# Fitting a helical minibinder to phage baseplate assembly protein V

The surface covered by this binder is a largely hydrophobic patch of β-strands, bordered by loops and a flexible-looking N-terminal segment with a short helix. It belongs to phage baseplate assembly protein V from Selenomonadaceae, and the sequence used may be just one domain of that protein.

Target: MAIDMSEYIFIGVVCKYGSTPGTVVVRRPDKDDRTTAELYVLSRCTHQTKDYWMPDIDDQVLCILTPNPGGKGPGAGYVAGAIYSEADPPAETDTSTRSIRYKDGSYIVNKGGAMEIHASKSLKITAPTININ

Starting binder, 82 residues: GISEEDEMAFFAEFLAAFIQRLAENGFQTEEAFMRIFEEAFEEAEEIFLEKGILTEEDLEELHEEMREQMEELWEEMQKFRQ

Predicted complex (target, then binder):
């Protein structure tokens, strides 16, 4: 195969947020810290439901570049997601726990039938009705 | 056998399918990552077979070469976990 796939699918480290909303610039340690153009972070939903989740600076991320139609010039670029590593291991050690932990210390955790919600500053809950037993 | 133009056209089709599946699925295990690869490859394969652009032999060769590169990428991803 004449195509070097590593030019299109690679690992990098987020070095800054792009000027376009929803984008990041990634550096390639394997390419002497060369940086990418702004890459769009993939989201599950964008048109009406918005699934917004940006990686942190220094996250290790899987990146994909597409070739341009017609094969000329740089194509669109994407970030598929962050990858755990020895330096950034998962927050949980068991497979039955589900959690979201924010760098500001807020978190949501479900473990063993217990659910915890912690906000480091404030928590606001609004609904037409709220039932508490 | 395969022209560079046909190879790039196939790869572009594969990438589109691969990106979509990465957006829809987790890829944190080798099994999940390689499944996303295989499904994206099969989607592109079906298109290029139906159009008669590539033969089954061409696609078997591409599959082997691409699989090897994807396995190398997975290994590279793991070095940041050490």
């Amino acid at each position: 195969m004449a195509i070097d796939m590593s030019e299109y699918i690679f690992i990098g480290v987020v070095c800054k947020y792009g000027s376009t909303p929803g984008t990041v610039v990634v550096r390639r340690p394997d390419k002497d810290d060369r940086t990418t153009a702004e890459l769009y972070v993939l989201s599950r939903c964008t048109h009406q439901t918005k699934d917004y989740w940006m990686p942190d600076i220094d996250d290790q991320v899987l990146c994909i570049l597409t070739p341009n139609p017609g094969g000329k010039g740089p194509g669109a670029g994407y970030v598929a997601g962050a990858i755990y590593s020895e330096a950034d291991p998962p927050a949980e050690t068991d497979t039955s726990t589900r959690s979201i932990r924010y760098k500001d210390g807020s978190y949501i955790v479900n473990k063993g039938g217990a659910m915890e919600i912690h906000a480091s500053k404030s928590l606001k809950i609004t609904a037409p009705t709220i039932n508490i037993n | 056998g395969i022209s560079e133009e046909d190879e790039m056209a196939f790869f572009a089709e594969f990438l589109a399918a691969f990106i979509q599946r990465l957006a829809e699925n987790g890829f944190q295990t080798e099994e999940a990552f390689m499944r996303i690869f295989e499904e994206a490859f099969e989607e592109a394969e079906e298109i290029f077979l139906e159009k008669g652009i590539l033969t089954e032999e061409d696609l078997e060769e591409l599959h082997e070469e691409m699989r090897e590169q994807m396995e190398e990428l997975w290994e590279e991803m793991q070095k940041f976990r050490q």

At the start, binder helix 1 ran from the target's N-terminus across its strands, and the following loop lay beside target G81 and A82. Helix 3 reached from target M1 to target I11 and Q60.

All structures and outcomes here came from computational prediction, with nothing measured at the bench. Each variant was made from the baseline, the best design up to that point, and compared with it. Mutations always refer to the binder.

## The binder's loop and helix 3

F27W+M77I was a better predicted binder and became the baseline. W27 kept the phenylalanine's contacts with target L62 and G81, exchanging target A80 for I83. I77 stayed against target I11 but no longer reached I83. The larger indole may have suited this hydrophobic edge, though the two mutations were not tested separately.

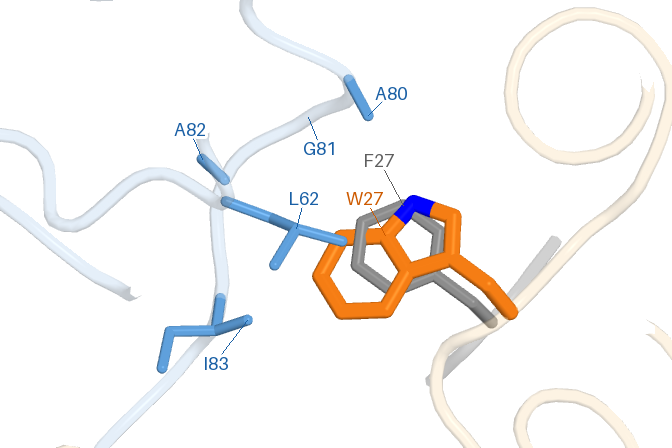
F27W beside target L62, A80, G81 and I83, with the old side chain gray, the new one orange and target residues blue. Dashes in these pictures mark polar contacts in a single prediction; only those that persist from model to model count as bonds in the text.

I77Q+Q82Y ranked lower. Q77 still met target I11, but with a polar amide that plausibly suited it less, while Y82 found no lasting contact. The binder also lost hydrogen bonds from Q28, F80 and R81 to target A82, Q60 and E86, respectively.

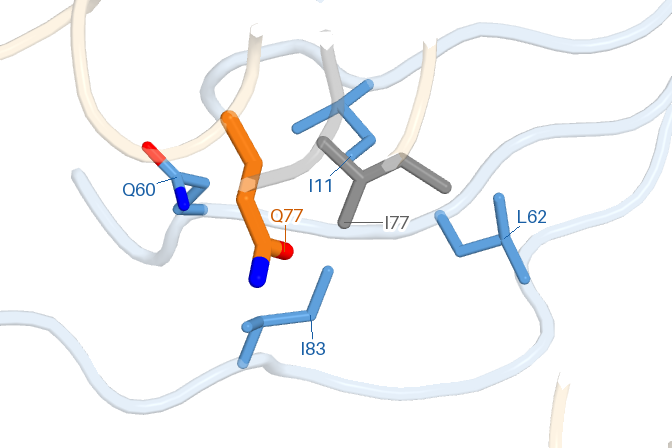
I77Q with target I11, Q60, L62 and I83.

## The target's N-terminus and strand face

E7D+Q69A was predicted to bind worse. The shorter D7 kept its hydrogen bond to the backbone of target A2 but lost the one to I3. A69 still touched target M5, yet could not replace glutamine's bonds to the I3 and M5 backbone. That probably left the target's N-terminal segment less well secured.

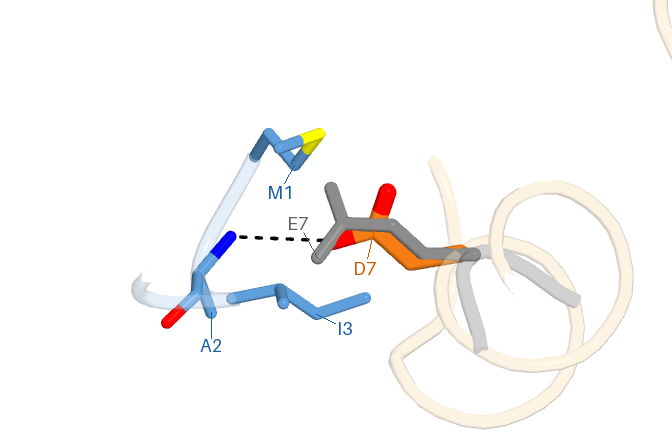
E7D next to target M1, A2 and I3.

The calculation disfavored A23I+W27L+L62F. I23 touched target L42, as alanine had, but L27 only grazed target L62 and gave up G81 and I83. Binder F62 lost target M1, and binder I19 slipped away from target L42 and Y78. Shrinking the loop's aromatic side chain was one plausible cost among several.

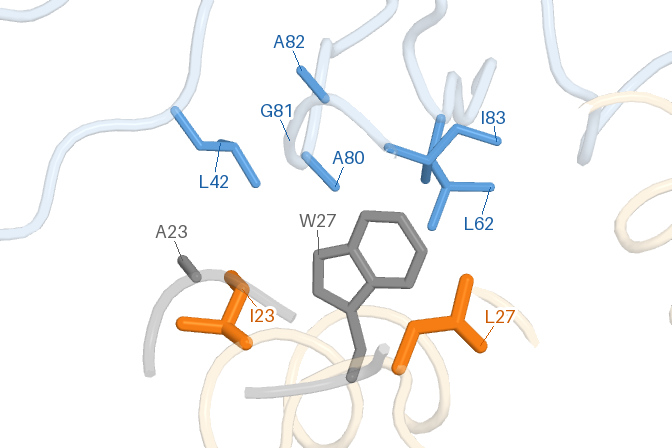
W27L and A23I among target L42, L62, A80, G81 and I83.

Q28E+M66A+I77L was a poorer predicted binder. Glutamate has no side-chain hydrogen bond donor, which may be why E28 lost the bond to the backbone of target A82. A66 hardly reached target M1 and M5, where methionine had rested. L77 kept target I11 and added F10, apparently without making up for those losses.

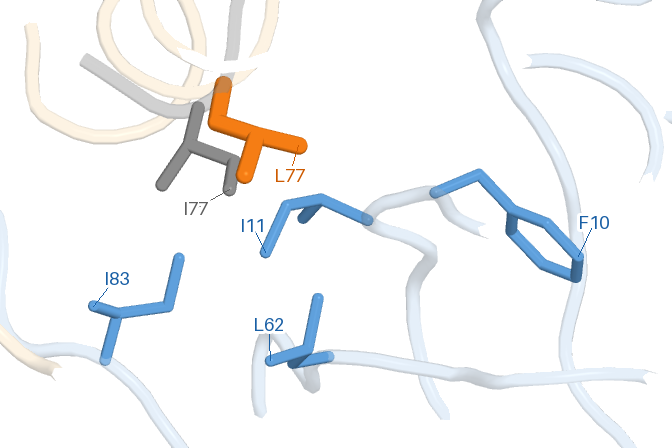
I77L near target F10, I11, L62 and I83.

E7D+L22D was expected to be a weaker binder. D7 again lost the bond to target I3. Binder L22 had nestled against target L62, I64 and A80, whereas D22 only brushed target L42 and A80. A carboxylate is costly to bury on such a greasy surface, making it the likelier culprit. Binder Q28 also lost its bond to target A82.

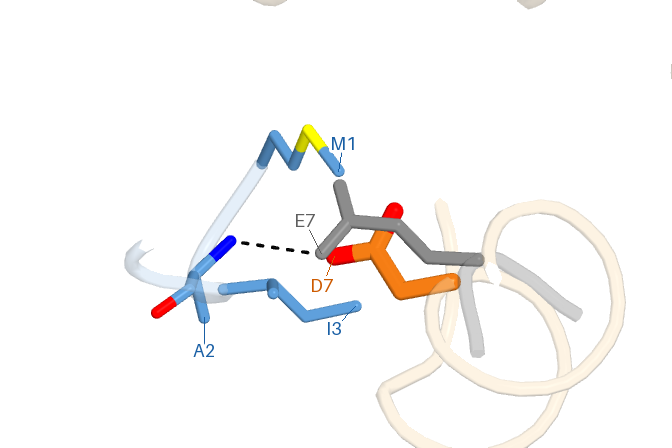
E7D with target M1, A2 and I3.

## The two ends of the interface

K79R+F80A+R81Q ranked about level, so the baseline stayed. Position 79 made no lasting contact with either side chain. Binder A80 lost target P29 but kept I11 and its backbone hydrogen bond to Q60. Q81 preserved the backbone-to-backbone bond with target E86 and added contact with I83. This end seemed able to manage without the phenyl ring.

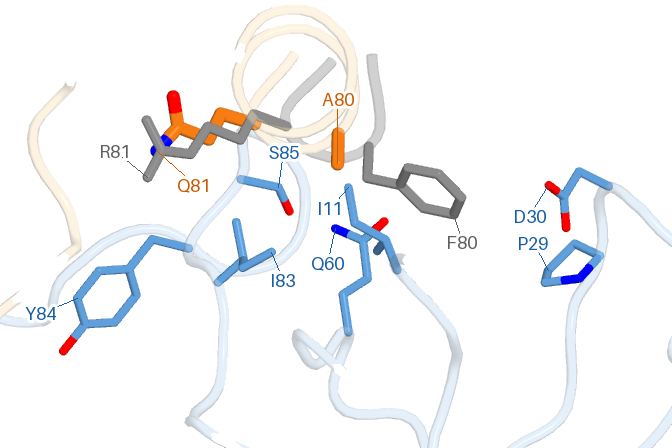
F80A and R81Q with target I11, P29, Q60, I83 and Y84.

L15I+L62V+F80V left predicted binding essentially unchanged and was not kept. I15 held target I9 while trading Y8 for I64, T66 and P67. Binder V62 drew back from target M1, and V80 retained target I11 and Q60 but lost P29 and the hydrogen bond. These hydrophobic swaps may have been individually harmless or may have cancelled out.

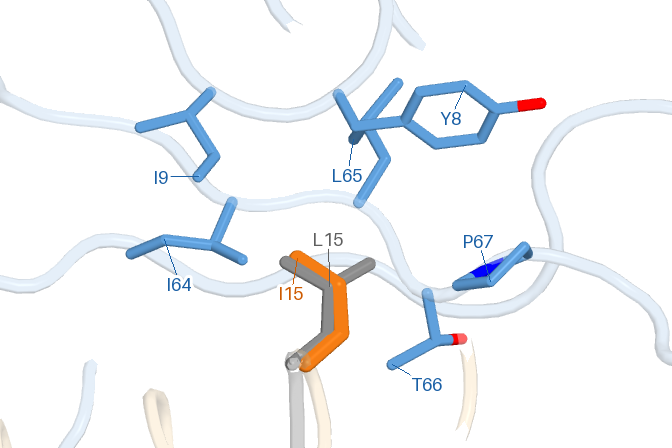
L15I against target Y8, I9, I64, T66 and P67.

M8L+E65W was predicted to bind far worse. L8 kept target P67 but lost I3. W65 spread over target M1, I3 and M5, but glutamate's hydrogen bond to the M1 backbone disappeared, as did both bonds from binder Q69. The bulky ring may have displaced the N-terminal segment from its polar partners.

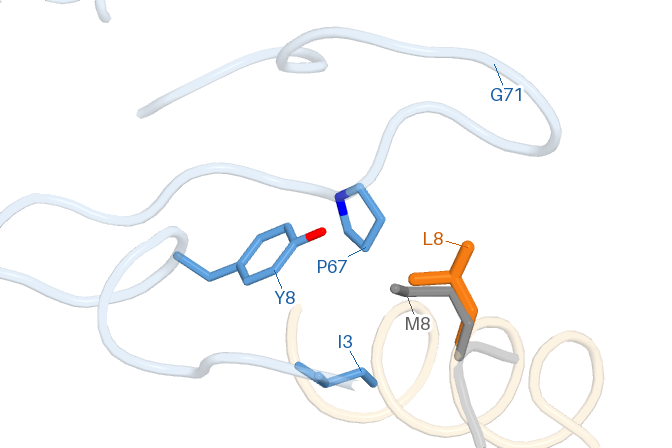
M8L near target I3, Y8 and P67.

F11P+F33Y ranked far lower. P11 still touched target I3 and Y8 but lost M5, and Y33 made no lasting contact where phenylalanine had grazed target L62. Binder E7 and M8 also lost contact with target I3. Proline lacks the backbone NH that a helix needs, so distortion of helix 1 was a reasonable suspect.

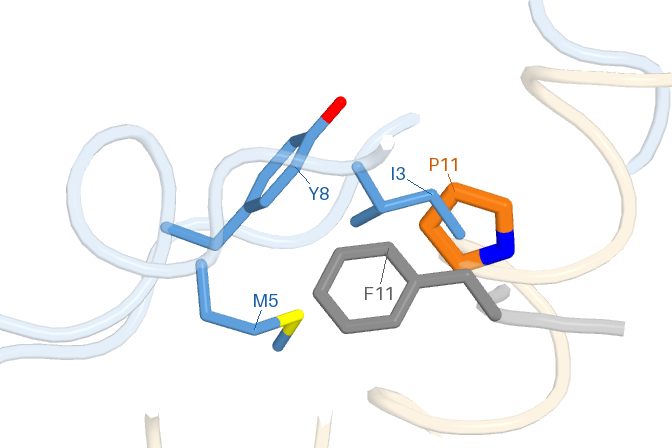
F11P facing target I3, M5 and Y8.

E7V+L62Q+F80Y was neither favored nor disfavored, and the baseline stood. V7 stayed against target M1 and I3 without glutamate's hydrogen bonds, and binder Q62 still met M1. Y80 lost target P29 but kept I11 and Q60. The E7 bonds therefore looked dispensable here, pointing toward Q69A and L22D as the costlier partners of E7D earlier.

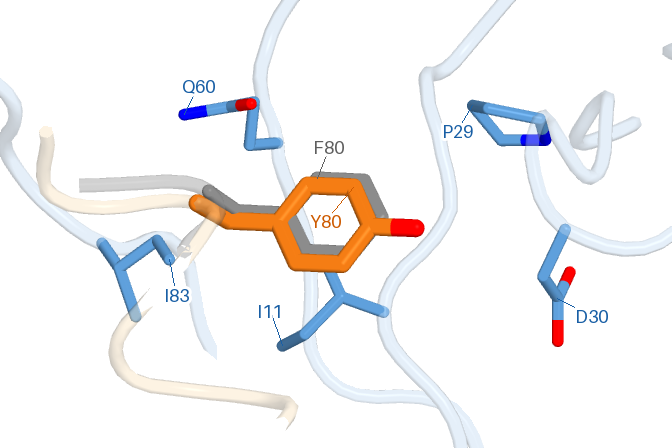
F80Y with target I11, P29, Q60 and I83.

Q28R+L73I+F80A was expected to be a stronger binder and became the new baseline. R28 maintained the hydrogen bond to the backbone of target A82, and I73 covered target M5, S6 and I9, as leucine had. Binder A80 again lost target P29 while keeping I11 and the Q60 bond, and binder W27 gained target A80. Such similar contacts did not clearly explain the gain or single out a mutation.

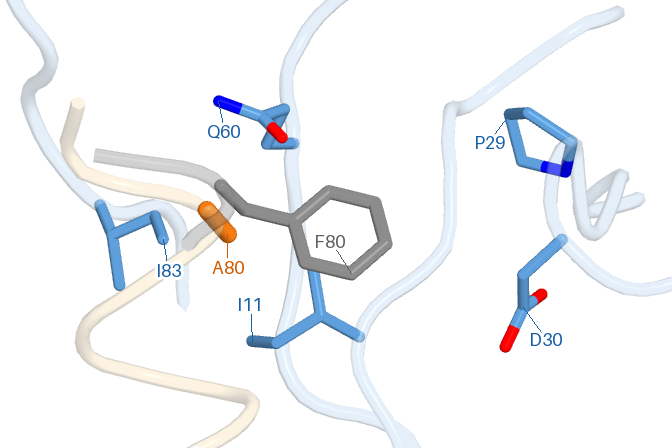
F80A beside target I11, P29, Q60 and I83.

## Helix 1, the loop and the binder's tail

F14Y+I19F+R81D was a much poorer predicted binder. Y14 settled against target M5, which phenylalanine had only skimmed. F19 met the same target L42, I64 and Y78 as isoleucine, but binder L22 lost target L62 and A80, suggesting crowding. D81 bonded to the backbone of target E86 and A87, although it also brought a negative charge into an acidic loop.

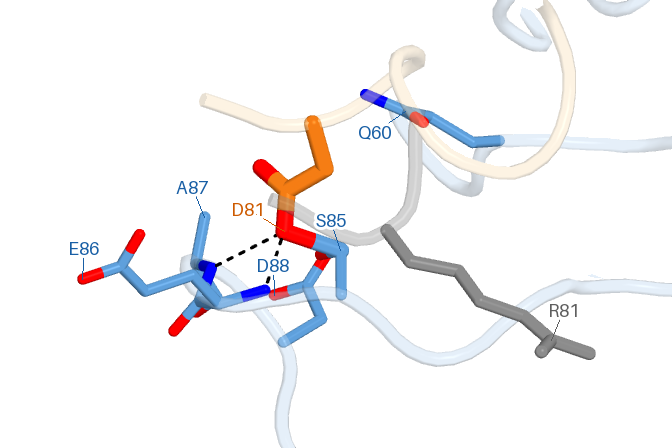
R81D near target S85, E86, A87 and D88, with the old binder overlaid on the new pose.

F11L+R28Y+A32G was disfavored by the calculation. L11 retained target I3, M5 and Y8, Y28 retained the bond to target A82, and position 32 remained clear of the target. Binder I73 lost target S6, but the contacts otherwise explained little. Leucine's smaller surface or glycine's tendency to loosen a helix could have contributed.

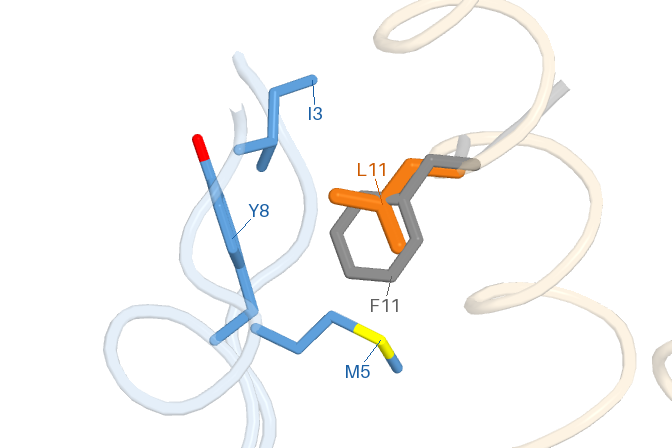
F11L against target I3, M5 and Y8.

F18Y+R81M was predicted to bind about as well as the baseline and was not carried forward. Y18 added target I64 to the existing I9 contact. M81 added target I83 while keeping the backbone bond to E86, which needs no particular side chain. The extra contacts brought no evident benefit.

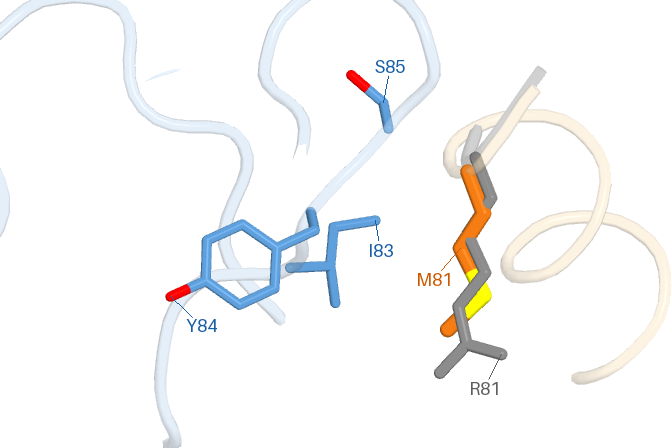
R81M alongside target I83, Y84 and S85.

E7A+F18N+A80M ranked lower. A7 lost the bond to target A2 and scarcely reached M1 and I3, while N18 largely withdrew from target I9. M80 restored contact with target P29 and kept I11 and the Q60 bond. Since valine at 7 and tyrosine at 18 had appeared tolerable, the loss of hydrophobic bulk at those sites was a plausible cause.

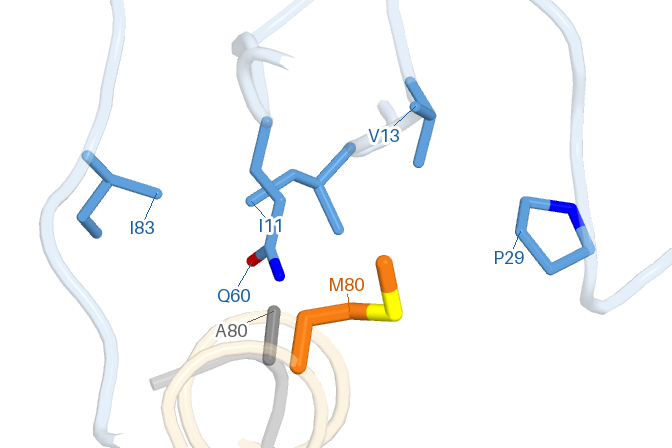
A80M with target I11, V13, P29 and Q60.

I19N+R28L was predicted to bind worse. N19 remained among target L42, I64 and Y78, but put a polar amide in a mostly nonpolar setting. L28 could not hydrogen-bond to target A82 through its side chain and only brushed I83. Either change could have accounted for the decline.

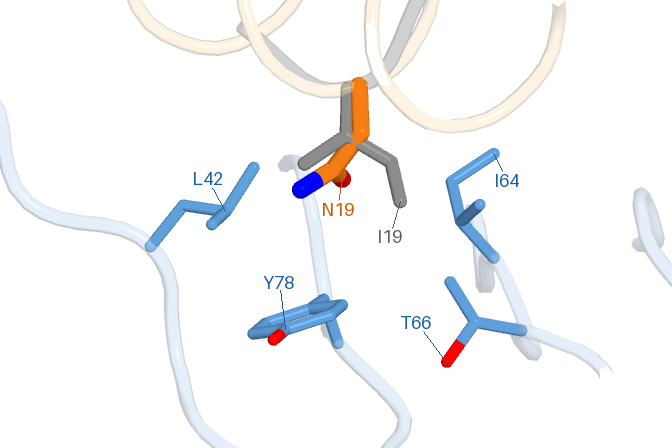
I19N among target L42, I64, T66 and Y78.

I77S+A80V was expected to be a weaker binder. S77 still touched target I11 and formed a backbone hydrogen bond to Q60, while V80 lost its own Q60 bond and gained target P29. Binder R81 lost its bond to target E86. Valine at 80 had appeared in a neutral variant, so the small, polar serine was the more likely liability.

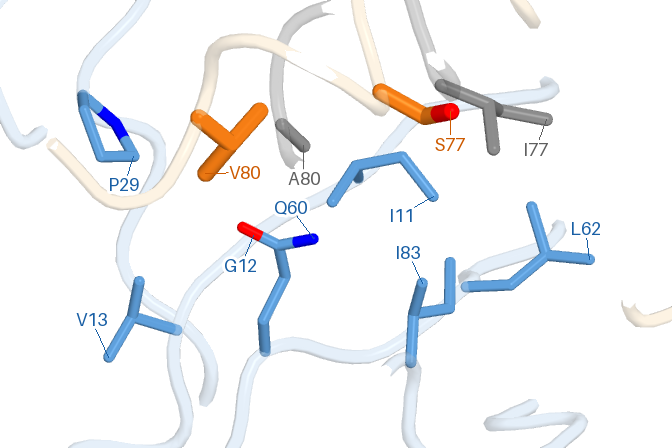
A80V and I77S near target I11, V13, P29, Q60 and I83.

## The whole interface

The best design overall carried F27W+Q28R+L73I+M77I+F80A. It ranked far higher than the start, and its interface was predicted with confidence.

Final binder: GISEEDEMAFFAEFLAAFIQRLAENGWRTEEAFMRIFEEAFEEAEEIFLEKGILTEEDLEELHEEMREQMEEIWEEIQKARQ

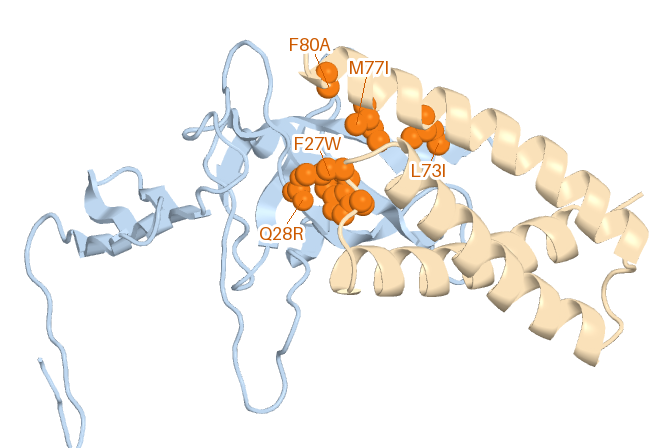
The final complex, with the target pale blue, the binder pale orange and side chains that differ from the start as orange spheres.

Because the mutations came in groups, the preferences of individual positions remain inferences. Across the target's strands, the predictions favored hydrophobic side chains of the right size: binder I19 against target L42, I64 and Y78, binder L22 against target L62, I64 and A80, and binder I77 against target I11. They also favored an aromatic at binder 18 and isoleucine at 73, both over target I9. In the binder's loop, the preferred pair was a large aromatic, W27, and a hydrogen bond donor, R28, for the backbone of target A82.

At the target's N-terminus, the calculations favored nonpolar cover from binder M8, F11 and M66, with binder E65 and Q69 bonding to the target backbone. Binder 62, 80 and 81 seemed more permissive, as did 7 in the case of valine.

The predictions argued against small polar or charged residues at binder 18, 19, 22 and 77, bulky rings at 19 and 65, proline within helix 1, and an acidic residue beside target E86. Added contacts were no guarantee of better predicted binding, especially when existing backbone hydrogen bonds were lost along the way.